Engineer: The target is a bacterial 3-keto-disaccharide hydrolase domain-containing protein, possibly just one domain of it. Its site consists of strands and loops bearing both hydrophobic and charged side chains, and the binder is a helical minibinder of 63 residues.

The target sequence is: MRRIIIYVTAVLLSCSIGHAQERELFNGKNLDGWYIFLKERGKNNDPKRVFTVVDGMLKISGEEWGCLTSNESFSDYKLVLEFKWGGTNHPPRHKSARDCGLLVHSQGEDGAFGKTWMYSIEANIIEGGMGDFIVVGDKTDKFQITARIAPEKCKGCGVWDPKGKPCTINAGRINWSGRDPDWSDTLNFRGKNDLDKPVGEWNRMEVTAKGDKLDVVFNGVLVNQAYNVKPSSGKIQIQSEAAEIYFRKIVLASLK

The starting binder is: PSIIEEVLKHGDKEEAKEEFLKLLKKIVKQSKTPEELLEDIEDSKEDIKQFIEKLEKFEKEEQ

Structure prediction before any mutation:
Amino acid sequence: MRRIIIYVTAVLLSCSIGHAQERELFNGKNLDGWYIFLKERGKNNDPKRVFTVVDGMLKISGEEWGCLTSNESFSDYKLVLEFKWGGTNHPPRHKSARDCGLLVHSQGEDGAFGKTWMYSIEANIIEGGMGDFIVVGDKTDKFQITARIAPEKCKGCGVWDPKGKPCTINAGRINWSGRDPDWSDTLNFRGKNDLDKPVGEWNRMEVTAKGDKLDVVFNGVLVNQAYNVKPSSGKIQIQSEAAEIYFRKIVLASLK
Amino acid sequence: PSIIEEVLKHGDKEEAKEEFLKLLKKIVKQSKTPEELLEDIEDSKEDIKQFIEKLEKFEKEEQ
């Protein structure tokens, strides 16, 4: 009896410690813990409900450019997103790839980049480009990543290859390992190696930010990796860029 | 941000020319009728304007 109680207590404490390190950043009910910023309307001015909760899911209509931004800053975590494309893609992008995006390590003023985004590092959510890194920065070393890239180059956008050579950027992008070289910004793009699920089906993206490293696993595949990432802490943002998208899970597990 | 936003913000002259050309080629490729072409041009008019302005700025800075 006493040994069983101690064992159960130790297991429960381990589970409690594990749960204390894990947080549902989206609670399934409302947007508590987040604020909205729309390019054309500013902070928390969302009369069209571009960001709303429907049936336990975060719905992003895509109607207006903007972001949902965490109130808190984070470091040393694993972030899990589960999302699906809706059917709608709004003008002027109605014939373009469905686009969203996860911004991590976001710092500074709302709208600093393009009147829409905080300066940040992006793990992209776009048809054909799931897990592309983008430096959403000011062209200084404040926002910067290093990734190993394949030998062939496209200007300002290497393709991640863990056996490649180091490439450091403070602007532009590092494409995920399976990015189709013939990618175009076209609705319903599905490249040869694409991992994105059909519209209406659930995807899973796992972003690990530990120290100065950033890893992206998409639908079970490690698709991109960066190191010497600057900054290594900040807010989390989810973008609205014309495409309707639903999130059922935004969970952060502390790694410290 | 989109590739167009990245290039308009931080791109050099050659990057802006390349992305502008890609945009124009996309419009021509995806439009199947004169009516669709006009719609696609109208949908892209703000991006087209910004590319032209950026390229004009590079021309002035070089001279």

Analyst: The structures and binding outcomes we discuss are all computed predictions, not measurements. In the starting model, the binder's Pro1 and first helix lie against target residues including Phe113, Trp117, Ile134 and Arg173. Its second and third helices meet the target loop that carries Pro92 and Lys95.

Engineer: Each edit is to the binder and is judged against the running best, initially the starting design. Does aspartate 43 to phenylalanine impair binding?

Analyst: Yes, predicted binding is severely impaired. Asp43, in the third helix, rests against the target's Pro92, and with phenylalanine the binder has no reliable placement. A bulky ring may not fit where the small acid sits.

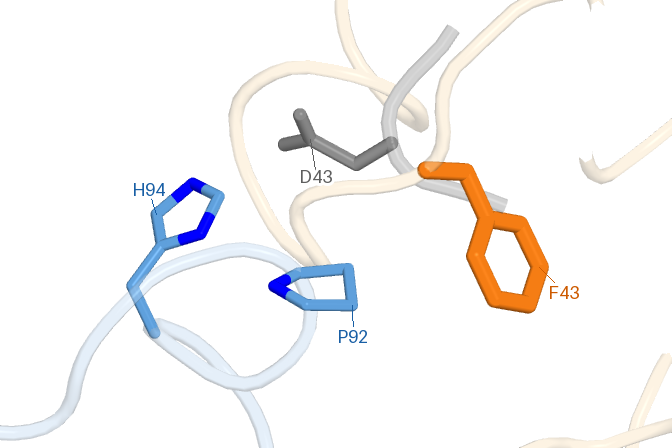
Aspartate 43 to phenylalanine, overlaid on the earlier design's pose, with the old side chain gray, the new one orange and target Pro92 and His94 blue. Here and below, any dashes link polar atoms that lie close in one sampled model; the text follows the consensus of the predictions, so the two can differ.

Engineer: Does glutamate 6 to tryptophan improve binding?

Analyst: No, it makes predicted binding worse. Glu6, in the first helix, touches the target's Ile134 and forms a salt bridge with its Arg173. The variant's position is uncertain, but losing that charge pair is a plausible cause.

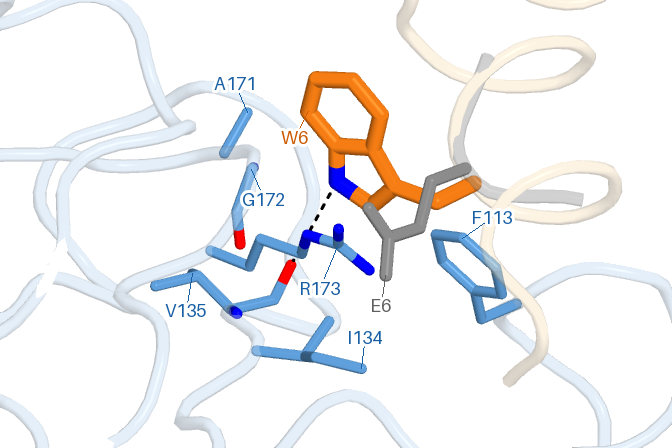
Glutamate 6 to tryptophan, with target Phe113, Ile134 and Arg173.

Engineer: Would the aspartate 40 to glutamine variant outcompete the running best?

Analyst: Plausibly not; they look evenly matched in the predictions. This third-helix residue stays against the target's Lys95 but loses its salt bridge to it, suggesting that this charge pair adds little. Asp40 stays.

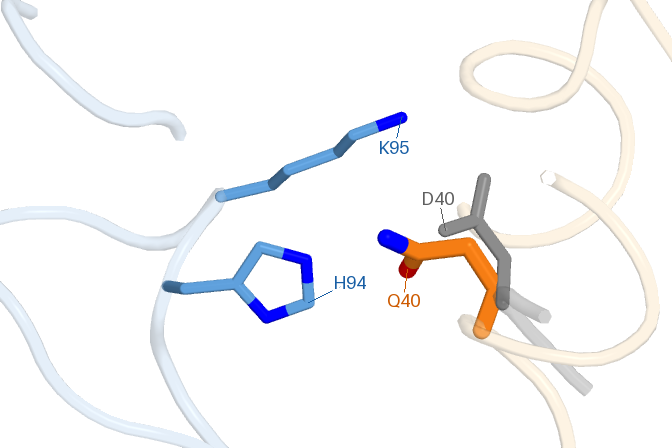
Aspartate 40 to glutamine, beside target His94 and Lys95.

Engineer: Is the lysine 26 to leucine variant a tighter or a looser binder?

Analyst: Neither; predicted affinity is about level. From the second helix, Lys26 hydrogen-bonds to target Ser96 and the backbone of target Asp185, whereas leucine only grazes the surface. A new bond from the binder's Gln30 to the target's Lys95 backbone may compensate. The edit is not kept.

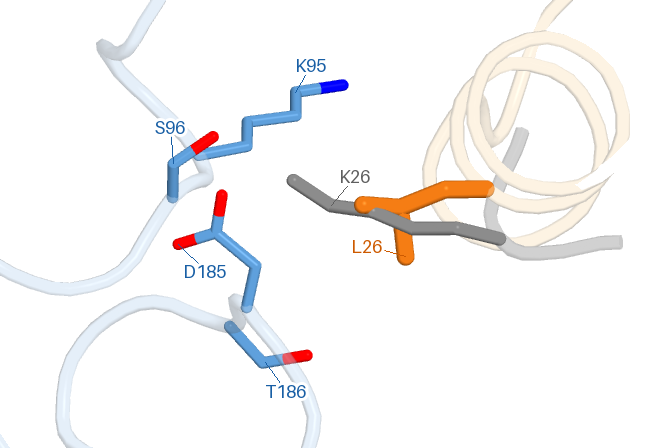
Lysine 26 to leucine, near target Lys95, Ser96, Asp185 and Thr186.

Engineer: In which direction does aspartate 47 to tyrosine push binding?

Analyst: Upward, in the model. Asp47, in the third helix, has no consistent partner, while tyrosine lies against the target's Pro92. Aromatic rings often pair well with proline, which may explain the gain. The backbone of the binder's Ser2 also picks up a hydrogen bond to target Glu241. This variant becomes the running best.

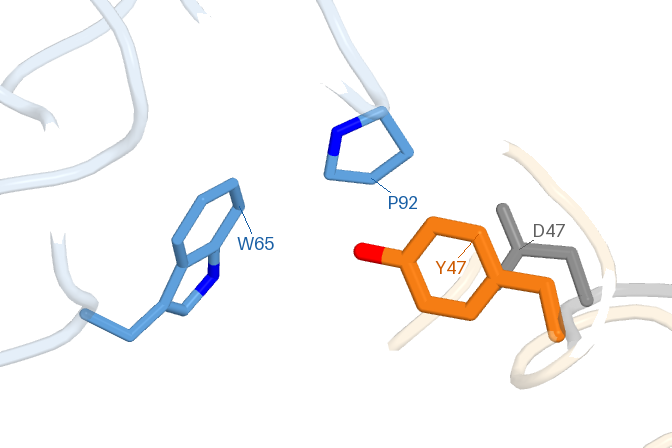
Aspartate 47 to tyrosine, with target Trp65 and Pro92.

Engineer: With Tyr47 in place, does glutamate 6 to tryptophan impair binding?

Analyst: Yes, and the predicted loss is large. Here Glu6 contacts target Gly172 and still pairs with target Arg173. Tryptophan again leaves the binder without a dependable pose, so Tyr47 apparently cannot make up for it.

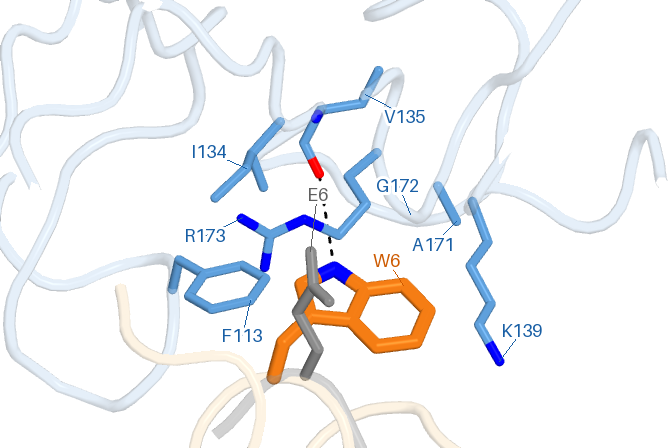
Glutamate 6 to tryptophan in the Tyr47 design, with target Ile134, Gly172 and Arg173.

Engineer: Does proline 1 to asparagine improve binding?

Analyst: No, it makes predicted binding far worse. Pro1, at the binder's tip, nestles among the target's Phe113, Trp117, Ile134 and Val136, and its backbone bonds to target Arg173. The variant cannot be placed with confidence, perhaps because a polar amide suits those hydrophobic neighbours poorly.

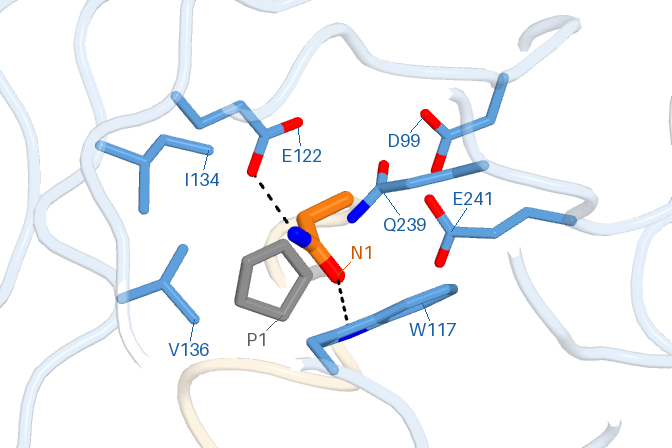
Proline 1 to asparagine, among target Trp117, Ile134 and Val136.

Engineer: Would the histidine 10 to asparagine variant outcompete the running best?

Analyst: No, it would be expected to lose. His10, in the first helix, contacts the target's Phe113, Asp138, Lys139 and Ala171 and hydrogen-bonds to its Gly137 backbone. Residue 10 in the variant engages only Lys139, through packing and a bond from its own backbone. The smaller side chain probably cannot span the same surface.

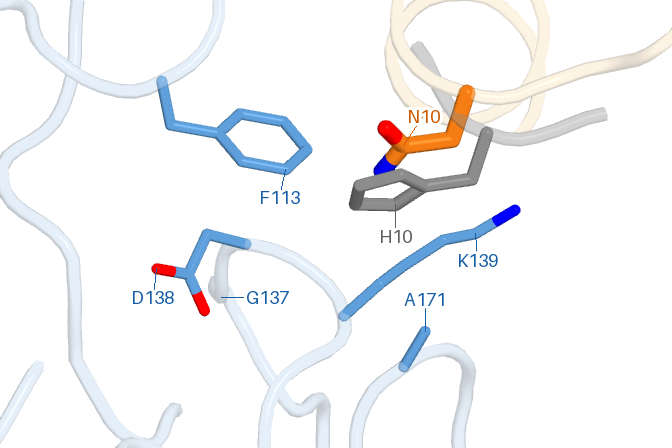
Histidine 10 to asparagine, with target Phe113, Gly137 and Lys139.

Engineer: Is the glutamate 5 to arginine variant tighter or looser than the running best?

Analyst: Much looser, by prediction. Glu5, in the first helix, sits near the target's Glu241, so reversing its charge might seem helpful. Yet no trustworthy pose emerges with arginine, and the contacts do not explain why.

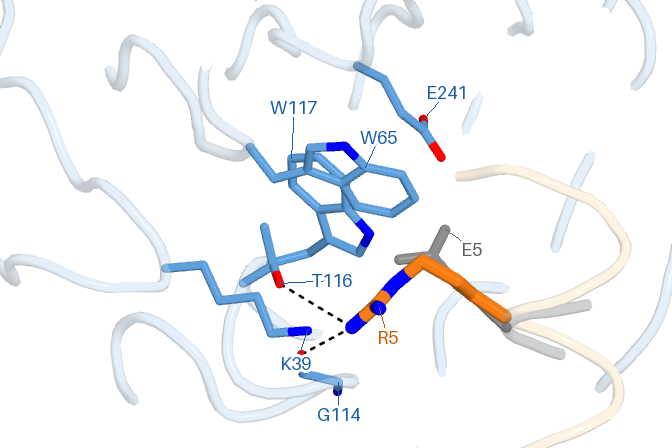
Glutamate 5 to arginine, near target Lys39, Trp65, Trp117 and Glu241.

Engineer: Which way does proline 1 to isoleucine push binding?

Analyst: Upward, the model says. Ile1 packs against the target's Trp117, Glu122, Ile134 and Val136. Its backbone keeps the bond to target Arg173 and adds bonds to target Asp99, Cys100, Glu122, Asn124, Gln239 and Glu241. The binder's Ser2 trades target Glu241 for Arg93 and Asp99, while its Glu5 leaves Glu241 and settles on target Trp65. Removing the proline ring plausibly lets the amino terminus seat among polar groups while the side chain stays hydrophobic. Ile1 joins Tyr47 in the running best.

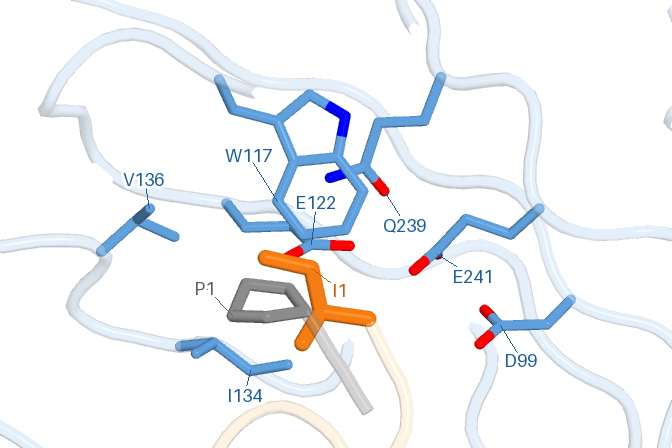
Proline 1 to isoleucine, among target Asp99, Trp117, Glu122, Val136 and Glu241.

Engineer: Does tyrosine 47 to leucine impair binding?

Analyst: Yes, modelled binding is impaired. Tyr47 now lies against the target's Pro92 and Arg93 and hydrogen-bonds to the latter, while leucine retains only Pro92. The binder's Ile1 also loses contacts, and its Glu5 comes near target acids. Hydrophobicity alone seems insufficient at position 47.

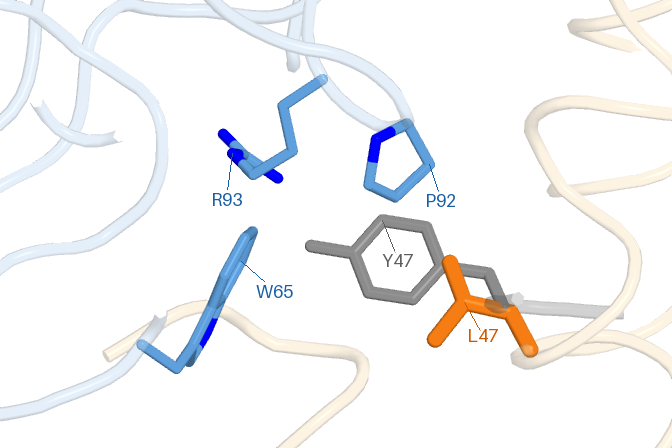
Tyrosine 47 to leucine, with target Trp65, Pro92 and Arg93.

Engineer: Does glutamate 6 to aspartate improve binding?

Analyst: No, computed binding worsens. Aspartate keeps the charge but is one carbon shorter, and both the salt bridge to target Arg173 and the packing on target Ile134 disappear. The binder's Ile1 loses contacts too. Reach appears to matter along with charge.

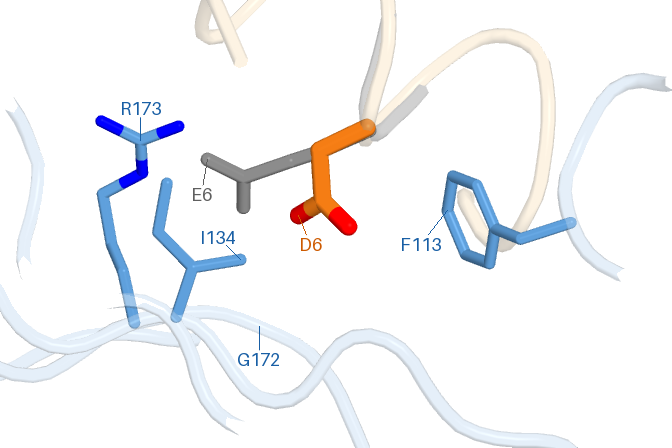
Glutamate 6 to aspartate, near target Ile134, Gly172 and Arg173.

Engineer: Would the isoleucine 4 to proline variant outcompete the running best?

Analyst: No, it is predicted to lose. Either residue only brushes the target, near its Asp185, but the binder's Ile1 loses its hold on target Asp99 and Ile134. Proline restricts the backbone and may distort the start of the first helix, shifting the tip.

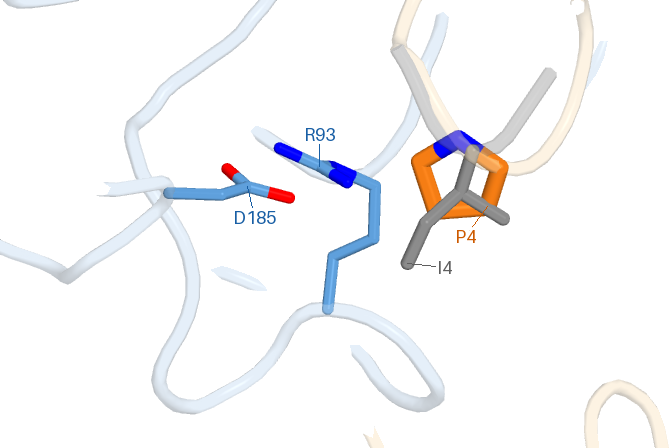
Isoleucine 4 to proline, with target Arg93 and Asp185.

Engineer: Does serine 44 to phenylalanine give a tighter or a looser binder?

Analyst: Looser, in the prediction. Ser44, in the third helix, hardly reaches the target's Pro92, and phenylalanine does pack there. However, the binder's Ile1 loses bonds to target Asp99, Cys100 and Asn124, and its Glu5 again approaches target Glu241. The added bulk may gain a local contact at the tip's expense.

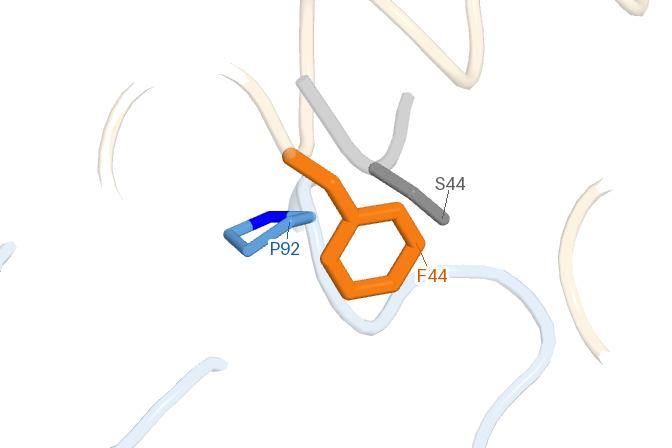
Serine 44 to phenylalanine, beside target Pro92.

Engineer: In which direction does lysine 9 to asparagine push binding?

Analyst: Predicted binding goes up. Both side chains rest on the target's Phe113 from the first helix, but asparagine adds a hydrogen bond to the target's Gly114 backbone. A short amide seems well matched to that loop. Elsewhere, the binder's Ser2 gains a backbone bond to target Arg173, while its Ile1 loses contact with target Ile134. Asn9 is carried forward with Ile1 and Tyr47.

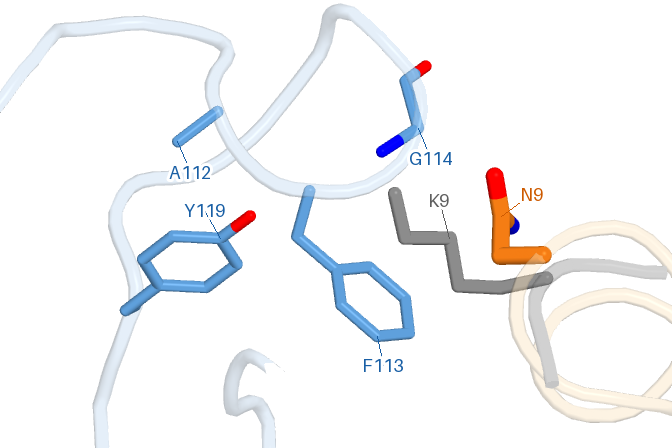
Lysine 9 to asparagine, with target Phe113 and Gly114.

Engineer: Does aspartate 43 to glutamate impair binding?

Analyst: Yes, it is expected to weaken binding. Asp43 contacts the target's Pro91, Pro92 and His94 and bonds to the His94 backbone. Glutamate stops packing on His94 and adds a bond to the target's Arg93 backbone, but the binder's Tyr47 loses Arg93, and its Ser2 loses target Arg173. The longer side chain may unsettle how the helix meets this loop.

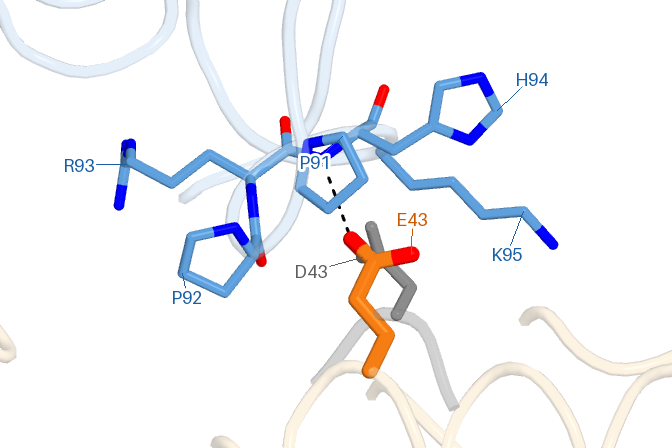
Aspartate 43 to glutamate, along target Pro91, Pro92, Arg93 and His94.

Engineer: Does aspartate 40 to tyrosine improve binding?

Analyst: No, it is roughly neutral in the model, so Asp40 stays. Like glutamine, tyrosine keeps contact with target Lys95 without the salt bridge. The binder's Gln30 gains a bond to target Thr186, while its Lys26 loses one to the Lys95 backbone.

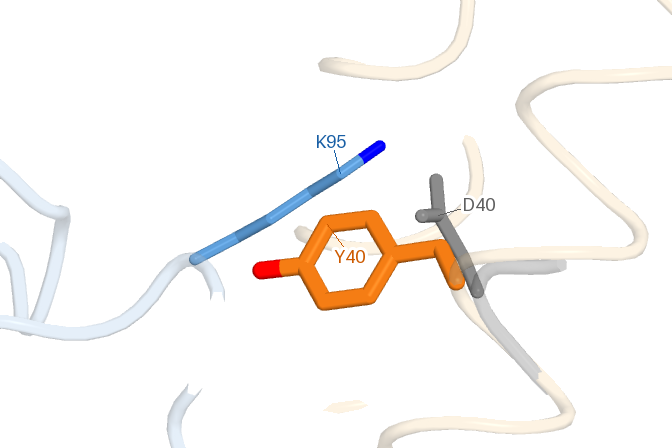
Aspartate 40 to tyrosine, beside target Lys95.

Engineer: Would the glutamate 36 to aspartate variant outcompete the running best?

Analyst: Plausibly not; their predicted binding is similar, and the edit is not kept. Glu36, in the third helix, only skims target Lys95, and aspartate makes no lasting contact, so there is probably little to lose. The binder's Ser2 drops its bond to target Arg173 without evident cost.

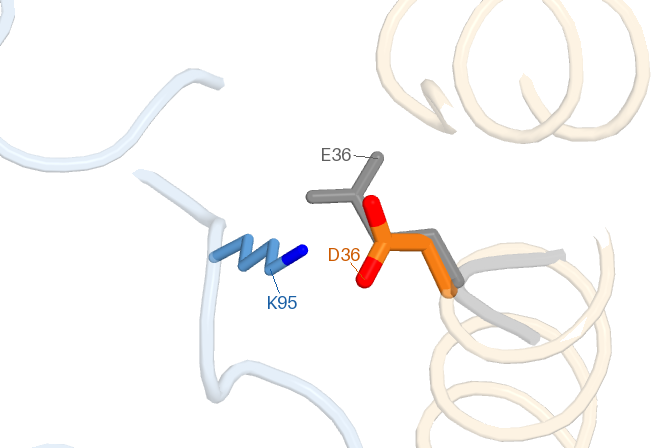
Glutamate 36 to aspartate, near target Lys95.

Engineer: Which design is best overall?

Analyst: The one combining proline 1 to isoleucine, lysine 9 to asparagine and aspartate 47 to tyrosine. It is predicted to bind far better than the start, with a confidently modelled interface.

Its sequence is: ISIIEEVLNHGDKEEAKEEFLKLLKKIVKQSKTPEELLEDIEDSKEYIKQFIEKLEKFEKEEQ

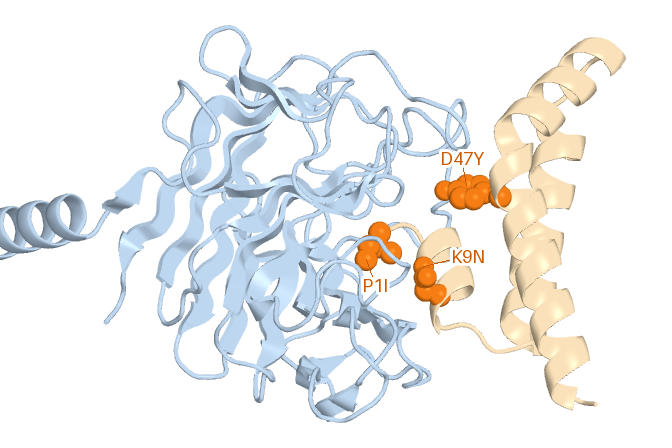
The whole final complex, with the target pale blue, the binder pale orange and the side chains that differ from the start as orange spheres.

Engineer: What does this target want from a binder?

Analyst: The predictions favor a hydrophobic first residue, with isoleucine the best of those tried. Its side chain lies on target Trp117 and Val136, while its backbone and Ser2 bond into the surrounding polar groups. Along the first helix, they favor glutamate at 6 to reach target Arg173, a short amide at 9 for the target's Gly114 backbone, and histidine at 10 spanning target Phe113 and Lys139. On the third helix, they favor a compact aspartate at 43 and a tyrosine at 47 that both packs and hydrogen-bonds against the target's Pro92 and Arg93 loop.

Binder positions 26, 36 and 40 tolerate the edits tried. The predictions disfavor asparagine at 1, proline at 4, arginine at 5, a shorter acid or tryptophan at 6, and extra bulk at 43 or 44. Several weaker variants also lose bonds at the binder's tip, so the predictions favor new contacts that leave it well seated.